The site on this ester cyclase posed a problem of mixed chemistry. Its strands presented aromatic and aliphatic side chains next to acidic and basic ones, while neighbouring loops offered backbone groups for hydrogen bonding. Covering such a surface displaces water, which is favourable over nonpolar atoms and costly wherever a polar group is left without a partner.

The target sequence was: MDVQQIKQLVANFIEDIWNQRQYEKLELYLHPDYVDHSLPTTLSPNGLGLIKWIQATSQSFLHTTHIEDQVTEAGKTILKIKMRMTHVGIWRGIDATGAQVTTTGYRFYRVADGKIIEHWAAIDGTILENQLKQQINQGCKLPE

The starting design was a 63-residue minibinder: MSKEVKEFIEKLKKEKFTLDEVFIKLDKLDKKMNLKEVIESSEKILKTFFKYSKGYGNNYDPQ

Predicted complex (target, then binder):
């Protein structure tokens, strides 16, 4: 699989699974031996665990991922992403604010046999928390 | 890899870090260099972090 094919595979995976939540398509993208190193330890580190995690985060945020930059080598790709979100449920002990917030992050994928086989990620939780805390502090602007 | 990155890798092997701290480091590297220049460093940092710190705090993908 060449560089452009890896880029397209991962971009389509982000859109179909993370953005559109079309979980019936998961096997088109994930290798049978897929390991997600960044899932909570309470979840299986596989495709089922990923589905449960996306469902859980969707309870806290209505979220859409945009790929801002992507660098691909043979078998590897790193994404710089932005997530645009609406805070609709409790997250890190912060009750829903209705705020529209944006964060950035990095997702690193390994690709083998034409499918995504490993994932590591670091998403900016600090800027999310700060943006939501600012909404709480400014809540007195709401009408009666 | 730069000396700064190599030193951080050694700390990741010896100390526990939160994912937010790792993100801050990656973001600083990306701002100093472009994403292409950091792909090797990012891979090593992320793999080392998740190897040595995953069970510490809430060290998982928050989204």
């Amino acid at each position: 699989m060449d560089v452009q094919q890896i880029k397209q595979l991962v971009a389509n995976f982000i859109e179909d699974i993370w953005n559109q939540r079309q979980y019936e398509k998961l096997e088109l993208y994930l290798h049978p031996d897929y390991v997600d190193h960044s899932l909570p330890t309470t979840l299986s580190p596989n495709g089922l665990g990923l589905i449960k995690w996306i469902q859980a985060t969707s309870q806290s945020f209505l979220h859409t991922t945009h790929i801002e930059d992507q660098v691909t080598e043979a078998g590897k790709t790193i994404l710089k992403i932005k997530m645009r979100m609406t805070h609709v449920g409790i997250w890190r002990g912060i009750d829903a604010t209705g705020a529209q917030v944006t964060t950035t992050g990095y997702r690193f994928y390994r690709v083998a046999d034409g499918k995504i086989i490993e994932h590591w990620a670091a998403i900016d939780g600090t800027i999310l928390e700060n943006q939501l805390k600012q909404q709480i502090n400014q809540g007195c602007k709401l009408p009666e | 890899m730069s000396k700064e990155v190599k030193e951080f890798i050694e700390k990741l092997k010896k100390e526990k870090f939160t994912l937010d701290e790792v993100f801050i480091k990656l973001d600083k590297l990306d701002k100093k260099m472009n994403l292409k220049e950091v792909i090797e460093s990012s891979e090593k940092i992320l793999k080392t972090f998740f190897k040595y710190s995953k069970g510490y705090g809430n060290n998982y993908d928050p989204q």

The binder met the target through its second and third helices and a C-terminal loop. Each round applied edits to the best design so far, called the reference. All structures and binding outcomes were computed predictions, and none was checked by experiment.

## Round 1: L26Y/E43I

Binder L26, in helix 2, lay against target Y106. Binder E43, in helix 3, touched target F108 and formed a salt bridge with target K76. As a result of L26Y/E43I, predicted affinity decreased sharply. No reliable bound arrangement emerged, so crowding by the tyrosine and loss of the salt bridge remained only possible causes.

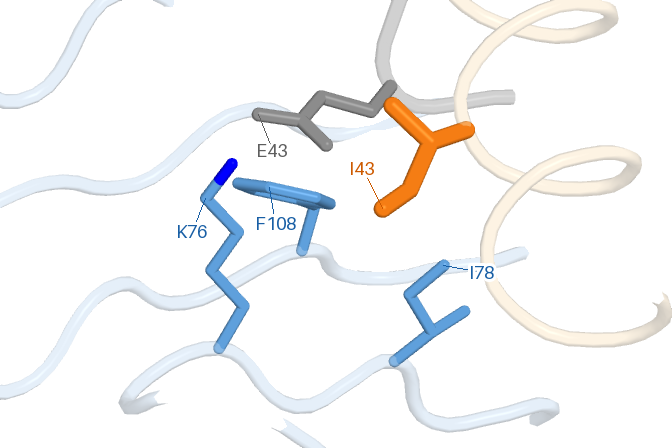
Binder edit E43I, with the old side chain in gray, the new one in orange, and target K76, I78 and F108 in blue. Only one of the repeated predictions is pictured each time, with dashes for its possible hydrogen bonds; only those that persist from model to model count as bonds in the text.

## Round 2: Y60F/D61F

In the binder's loop, Y60 touched target P40 and W53, while D61 made backbone hydrogen bonds to target S38 and W53 and a salt bridge to target R107. The way I read the prediction, Y60F/D61F was a non-event for binding, and the reference stayed. Binder F60 now met target I123, and binder F61 met target W53. New nonpolar contact may have offset the lost polar bonds.

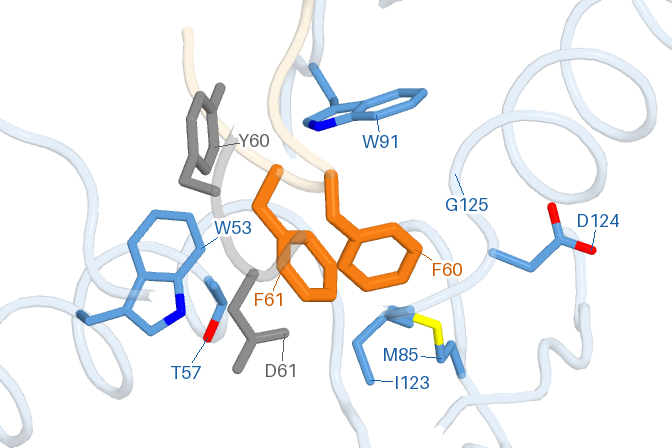
Binder edits Y60F/D61F near target W53, W91 and I123.

## Round 3: D61F/Q63S

Binder D61, the partner of target R107, changed together with the terminal Q63, which touched target M83 and bonded to R107 through its backbone. Under D61F/Q63S, modelled affinity held steady, and neither edit was kept. The new ring settled among target W53, T57, F61, M85 and W91, and the serine hydrogen-bonded to target S38, W53 and R107. Burial again seemed to repay the missing salt bridge without a net gain.

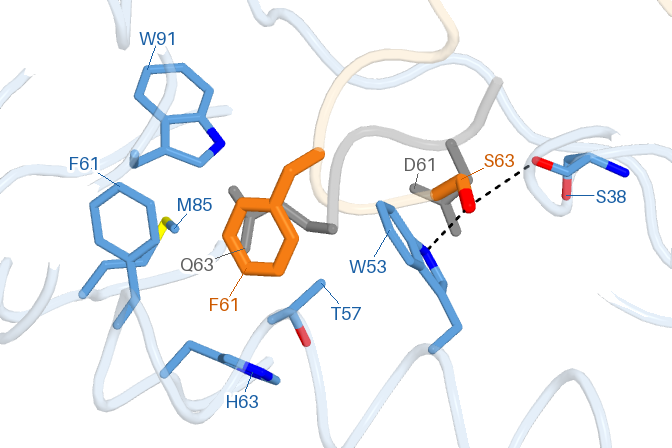
Binder edits D61F/Q63S near target S38, W53, F61, M85 and W91.

## Round 4: L26V/I39D

Binder L26 rested on target Y106, and binder I39, in helix 3, on target V71, E73 and I78. With L26V/I39D in place, the binder was predicted to underperform the reference by far. It could not be placed with confidence. An aspartate would probably resist burial beside nonpolar residues and a glutamate, though the shorter valine may also have cost contact.

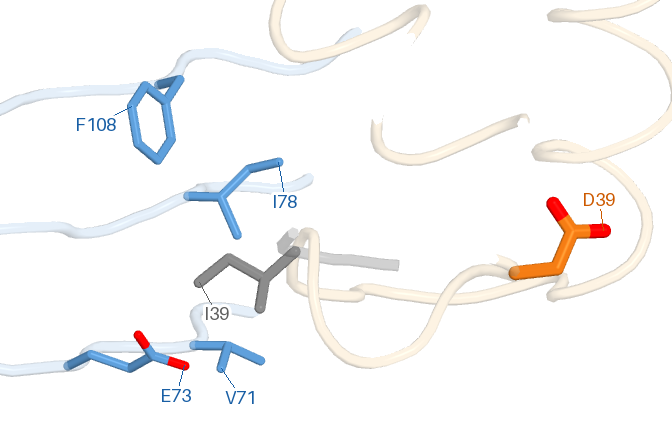
Binder edit I39D near target V71, E73, I78 and F108.

## Round 5: D20E/L46R

Binder D20, in helix 2, paired with target R92, touched target G125 and hydrogen-bonded to target T126. Binder L46, in helix 3, leaned on target W120. Think of D20E/L46R as a large downgrade to predicted binding. The complex became uncertain, perhaps because arginine brought charge to an aromatic patch, or because the longer glutamate misaligned the polar bonds.

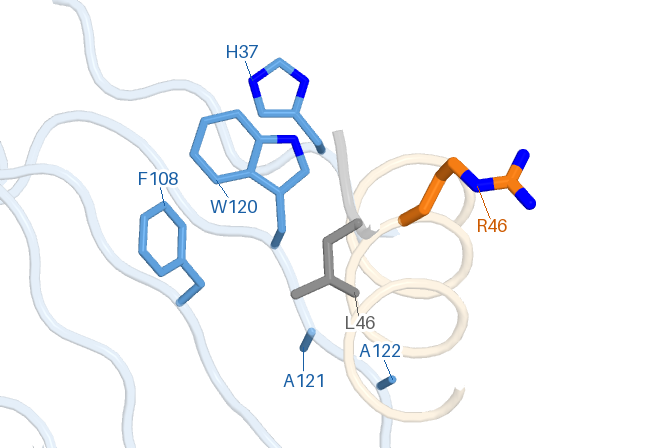
Binder edit L46R near target H37, F108 and W120.

## Round 6: F23D/L26W

Binder F23, in helix 2, spanned two target segments, T104 to Y106 and A122 to D124, sharing target Y106 with binder L26. Computed binding by the F23D/L26W variant trailed that of the reference badly. No dependable pose was found. A small acid probably could not replace the ring's broad surface, and tryptophan may have been too bulky beside it.

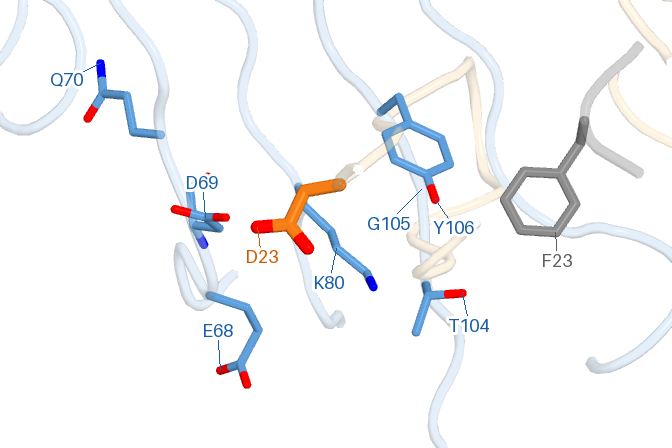
Binder edit F23D near target K80, T104, G105 and Y106.

## Round 7: P62L/Q63S

At the binder's tail, P62 touched target W91 and I123, and Q63 touched target M83 and bonded to target R107. As a result of P62L/Q63S, predicted affinity increased, and this variant became the reference.

Binder L62 reached target T57, F61, M85 and I123, binder S63 lay against target S38, and both backbones bonded to target R107. Binder D61 lost its hydrogen bond to target W53. The pair plausibly filled the nonpolar pocket seen in round 3 without sacrificing the salt bridge, although neither edit was tested alone.

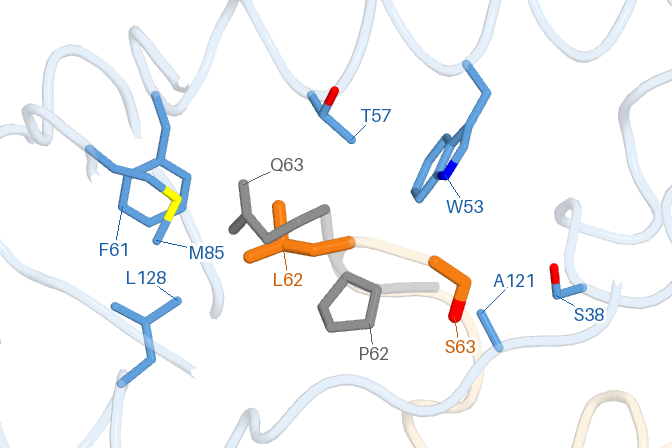
Binder edits P62L/Q63S near target S38, T57, F61 and M85.

## Round 8: K36F/S42K

On the binder's third helix, K36 touched target V71, and S42 only grazed target I78. As I see it, K36F/S42K was a heavy loss for modelled binding. No trustworthy complex remained to explain why. A lightly engaged serine can still occupy a tight space, so lysine may not have fitted, but the phenylalanine could also have interfered.

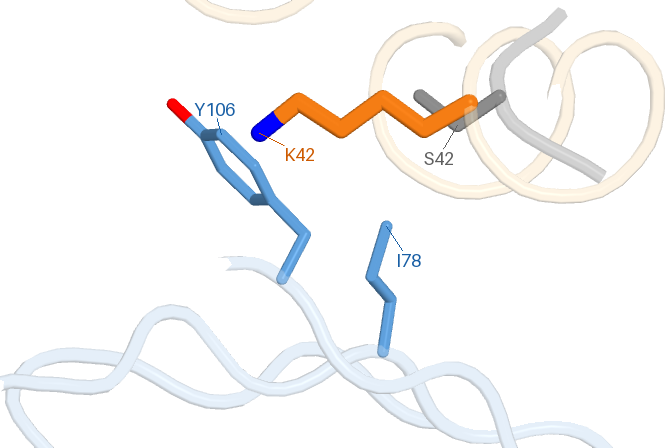
Binder edit S42K near target I78 and Y106.

## Round 9: D20E/K47V

Binder D20 bonded to target R92, G125 and T126, while binder K47, in helix 3, lay along target W120. Under D20E/K47V, expected affinity went down steeply. The binder's placement became unreliable. Lysine's long hydrocarbon stem can cover an indole ring, whereas valine is short and less suited to helices, and this may have compounded any disturbance from the longer acid.

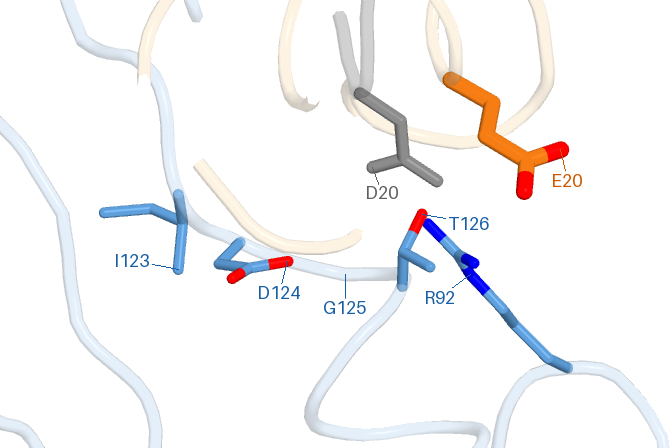
Binder edit D20E near target R92, G125 and T126.

## Round 10: F23Y/D30L

Binder F23 covered the target surface around G105 and A122. Further along helix 2, binder D30 formed a salt bridge with target K80 and a hydrogen bond with target Y106. With F23Y/D30L in place, the binder outperformed the reference in the prediction, and both edits were carried forward.

Binder Y23 kept the ring's contacts and added a hydrogen bond to target T104. Binder L30 gave up the polar bonds but stayed against target Y106. The gain could have come from the new hydroxyl, from leucine being easier to bury than aspartate, or from both.

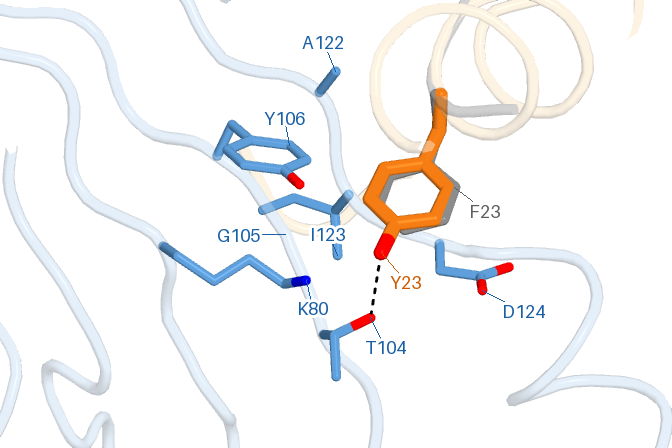
Binder edit F23Y near target T104, Y106, A122 and D124.

## Round 11: K36L/L46I

Binder K36 now only brushed target E73, and binder L46 sat against target F108 and W120. Think of K36L/L46I as a severe downgrade to computed binding. Binder L36 met target E73, but I46 retained only target W120. Elsewhere, binder L26, I39 and F50 lost touch with target Y106, F108 and A121, respectively. Isoleucine branches nearer the backbone and may have shifted the helix, although the other edit could have contributed.

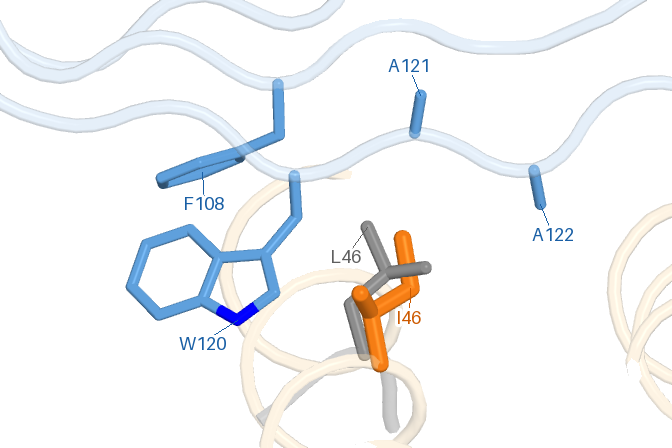
Binder edit L46I near target F108, W120, A121 and A122.

## Round 12: I39E/N58Q

Binder I39 nestled among target V71, E73, K76, T77 and F108, whereas N58, in the binder's loop, had no lasting contact. Predicted binding by the I39E/N58Q variant fell far behind that of the reference. As in round 4, an acid at this helix position came with an uncertain complex. Burying negative charge beside target E73 was a likely cause, though never isolated.

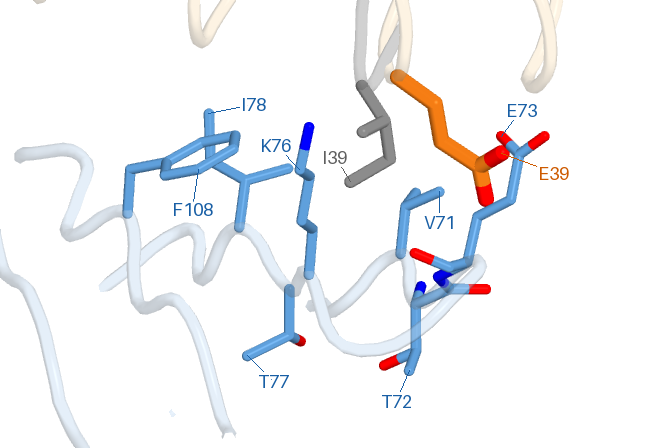
Binder edit I39E near target V71, E73, K76 and F108.

## Round 13: D20E/L30K

Binder D20 held target R92, G125 and T126, and binder L30 touched target Y106. As a result of D20E/L30K, modelled affinity decreased greatly. Binder E20 kept a hydrogen bond to target T126 but lost target R92 and G125. Binder K30 stayed on target Y106 and gained a salt bridge with target D69. One extra methylene seemed to put the carboxylate out of register, and the new ion pair apparently could not compensate.

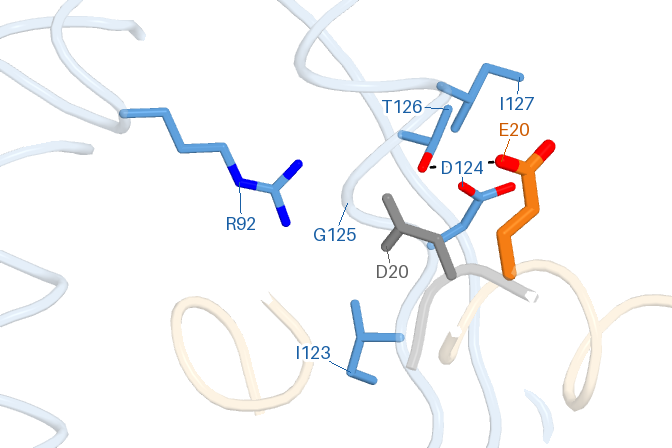
Binder edit D20E near target R92, D124, G125 and T126.

## Round 14: Y23Q/L46F

Binder Y23 lay across the target's strands, bonded to target T104, while binder L46 touched target F108 and W120. To my eye, Y23Q/L46F was a major loss for predicted binding. Binder F46 added target I78, A121 and A122, but Q23 made no stable contact, and binder L19 and D20 let go of target A122 and R92, respectively. Helix 2 had probably loosened, through losing its ring or being wedged away by the new one.

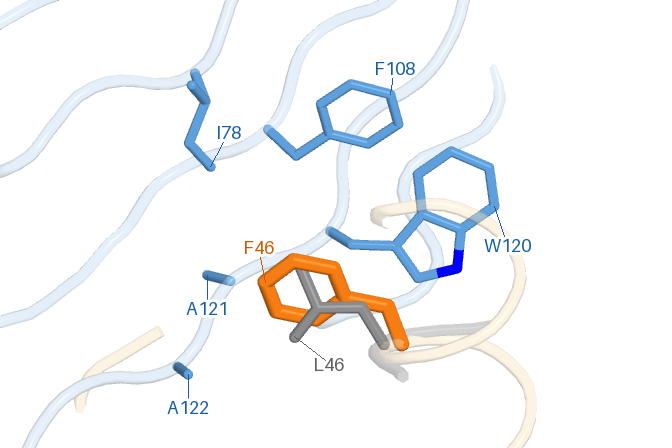
Binder edit L46F near target I78, F108, W120 and A122.

## Round 15: L30F/K36H

Binder L30 rested on target Y106, and binder K36 skimmed target E73. Under L30F/K36H, computed affinity went down. Yet binder F30 extended to target V71 and I78, and binder H36 hydrogen-bonded to target E73. These richer contacts did not explain the decline.

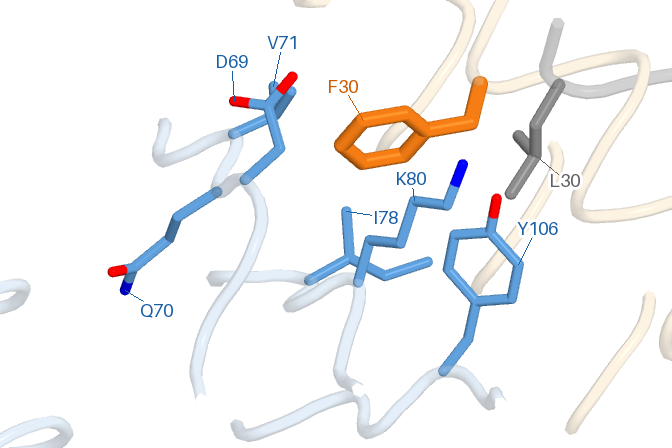
Binder edit L30F near target V71, I78 and Y106.

## Round 16: L46I/K54L

Binder L46 adjoined target F108 and W120. In the binder's loop, K54 hydrogen-bonded to the backbone of target H37 and L39 and touched target T41. With L46I/K54L in place, the binder was expected to underperform the reference by a wide margin. Binder I46 kept both aromatic partners this time, but L54 disengaged and helix 2 lost contacts. Leucine's side chain cannot donate hydrogen bonds, which likely added to any displacement by isoleucine.

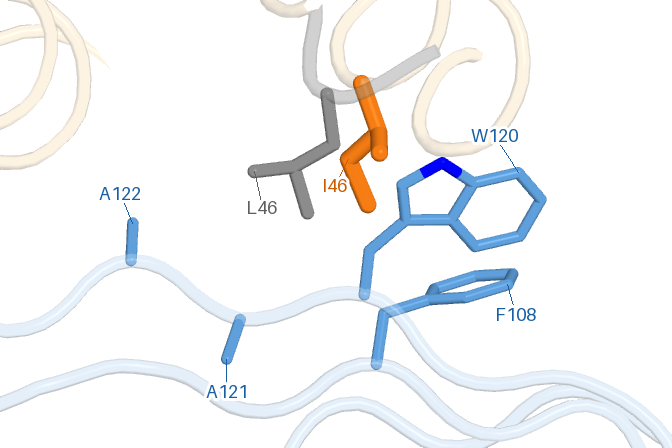
Binder edit L46I beside target F108, W120, A121 and A122.

## Round 17: L35M/E43V

In the binder's third helix, L35 touched target V71, and E43 met target K76 and F108. Think of L35M/E43V as a downgrade to modelled binding. Methionine kept target V71 and valine kept target F108, but the salt bridge to target K76 vanished, and binder I39 and L46 slipped off F108. That ion pair may have helped position the helix, though methionine's part was unresolved.

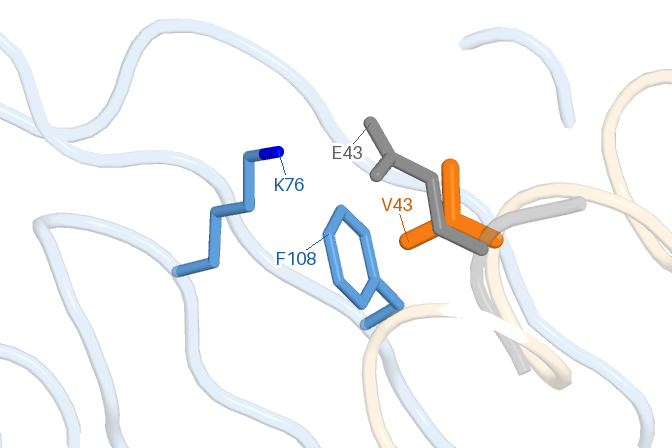
Binder edit E43V near target K76 and F108.

## Round 18: L46M/S63T

Binder L46 contacted target F108 and W120, and the binder's terminal S63 bonded to target S38 and R107. Predicted binding by the L46M/S63T variant trailed that of the reference. Both new residues kept those partners, and threonine added target A121, while binder I39 and F50 lost target F108 and A121, respectively. Subtle repacking may have mattered, but with other contacts gained, no clear cause emerged.

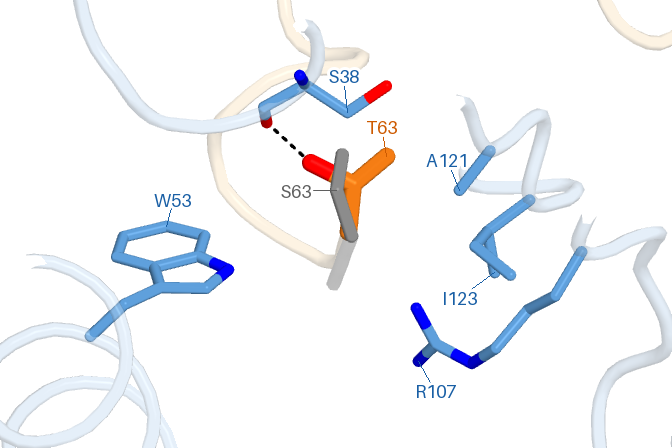
Binder edit S63T near target S38, R107 and A121.

## What the target wanted

The best design was the round 10 reference, carrying F23Y/D30L/P62L/Q63S. Its interface was modelled with confidence, and its predicted binding was far better than that of the starting design.

Its sequence was: MSKEVKEFIEKLKKEKFTLDEVYIKLDKLLKKMNLKEVIESSEKILKTFFKYSKGYGNNYDLS

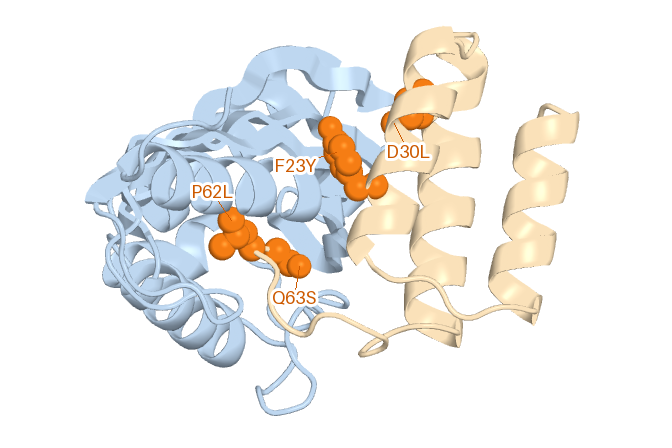
The whole final complex, with the target in pale blue, the binder in pale orange and the side chains changed from the start as orange spheres.

Because edits came in pairs, preferences at single positions remained inferences. On binder helix 2, the predictions favored an aromatic ring at 23, with tyrosine able to bond to target T104, leucines at 26 and 30 against target Y106, and a short aspartate at 20 for target R92, G125 and T126.

On helix 3, they favored nonpolar I39 near target V71, E43 opposite target K76, and L46 against target F108 and W120, with binder K47 and F50 also covering that tryptophan. In the binder's loop, they favored K54 as a donor to the target's backbone, L62 in the pocket around target F61 and M85, and a small polar S63 beside target S38.

The predictions argued against acids at binder positions 23 and 39, a longer acid at 20, lysine at 42, and nonpolar replacements for E43 or K54. Every variant that replaced binder L26, K36 or L46 also lost ground. Overall, they favored closely fitted nonpolar side chains bordered by polar groups of suitable length, and added contacts alone did not ensure a gain.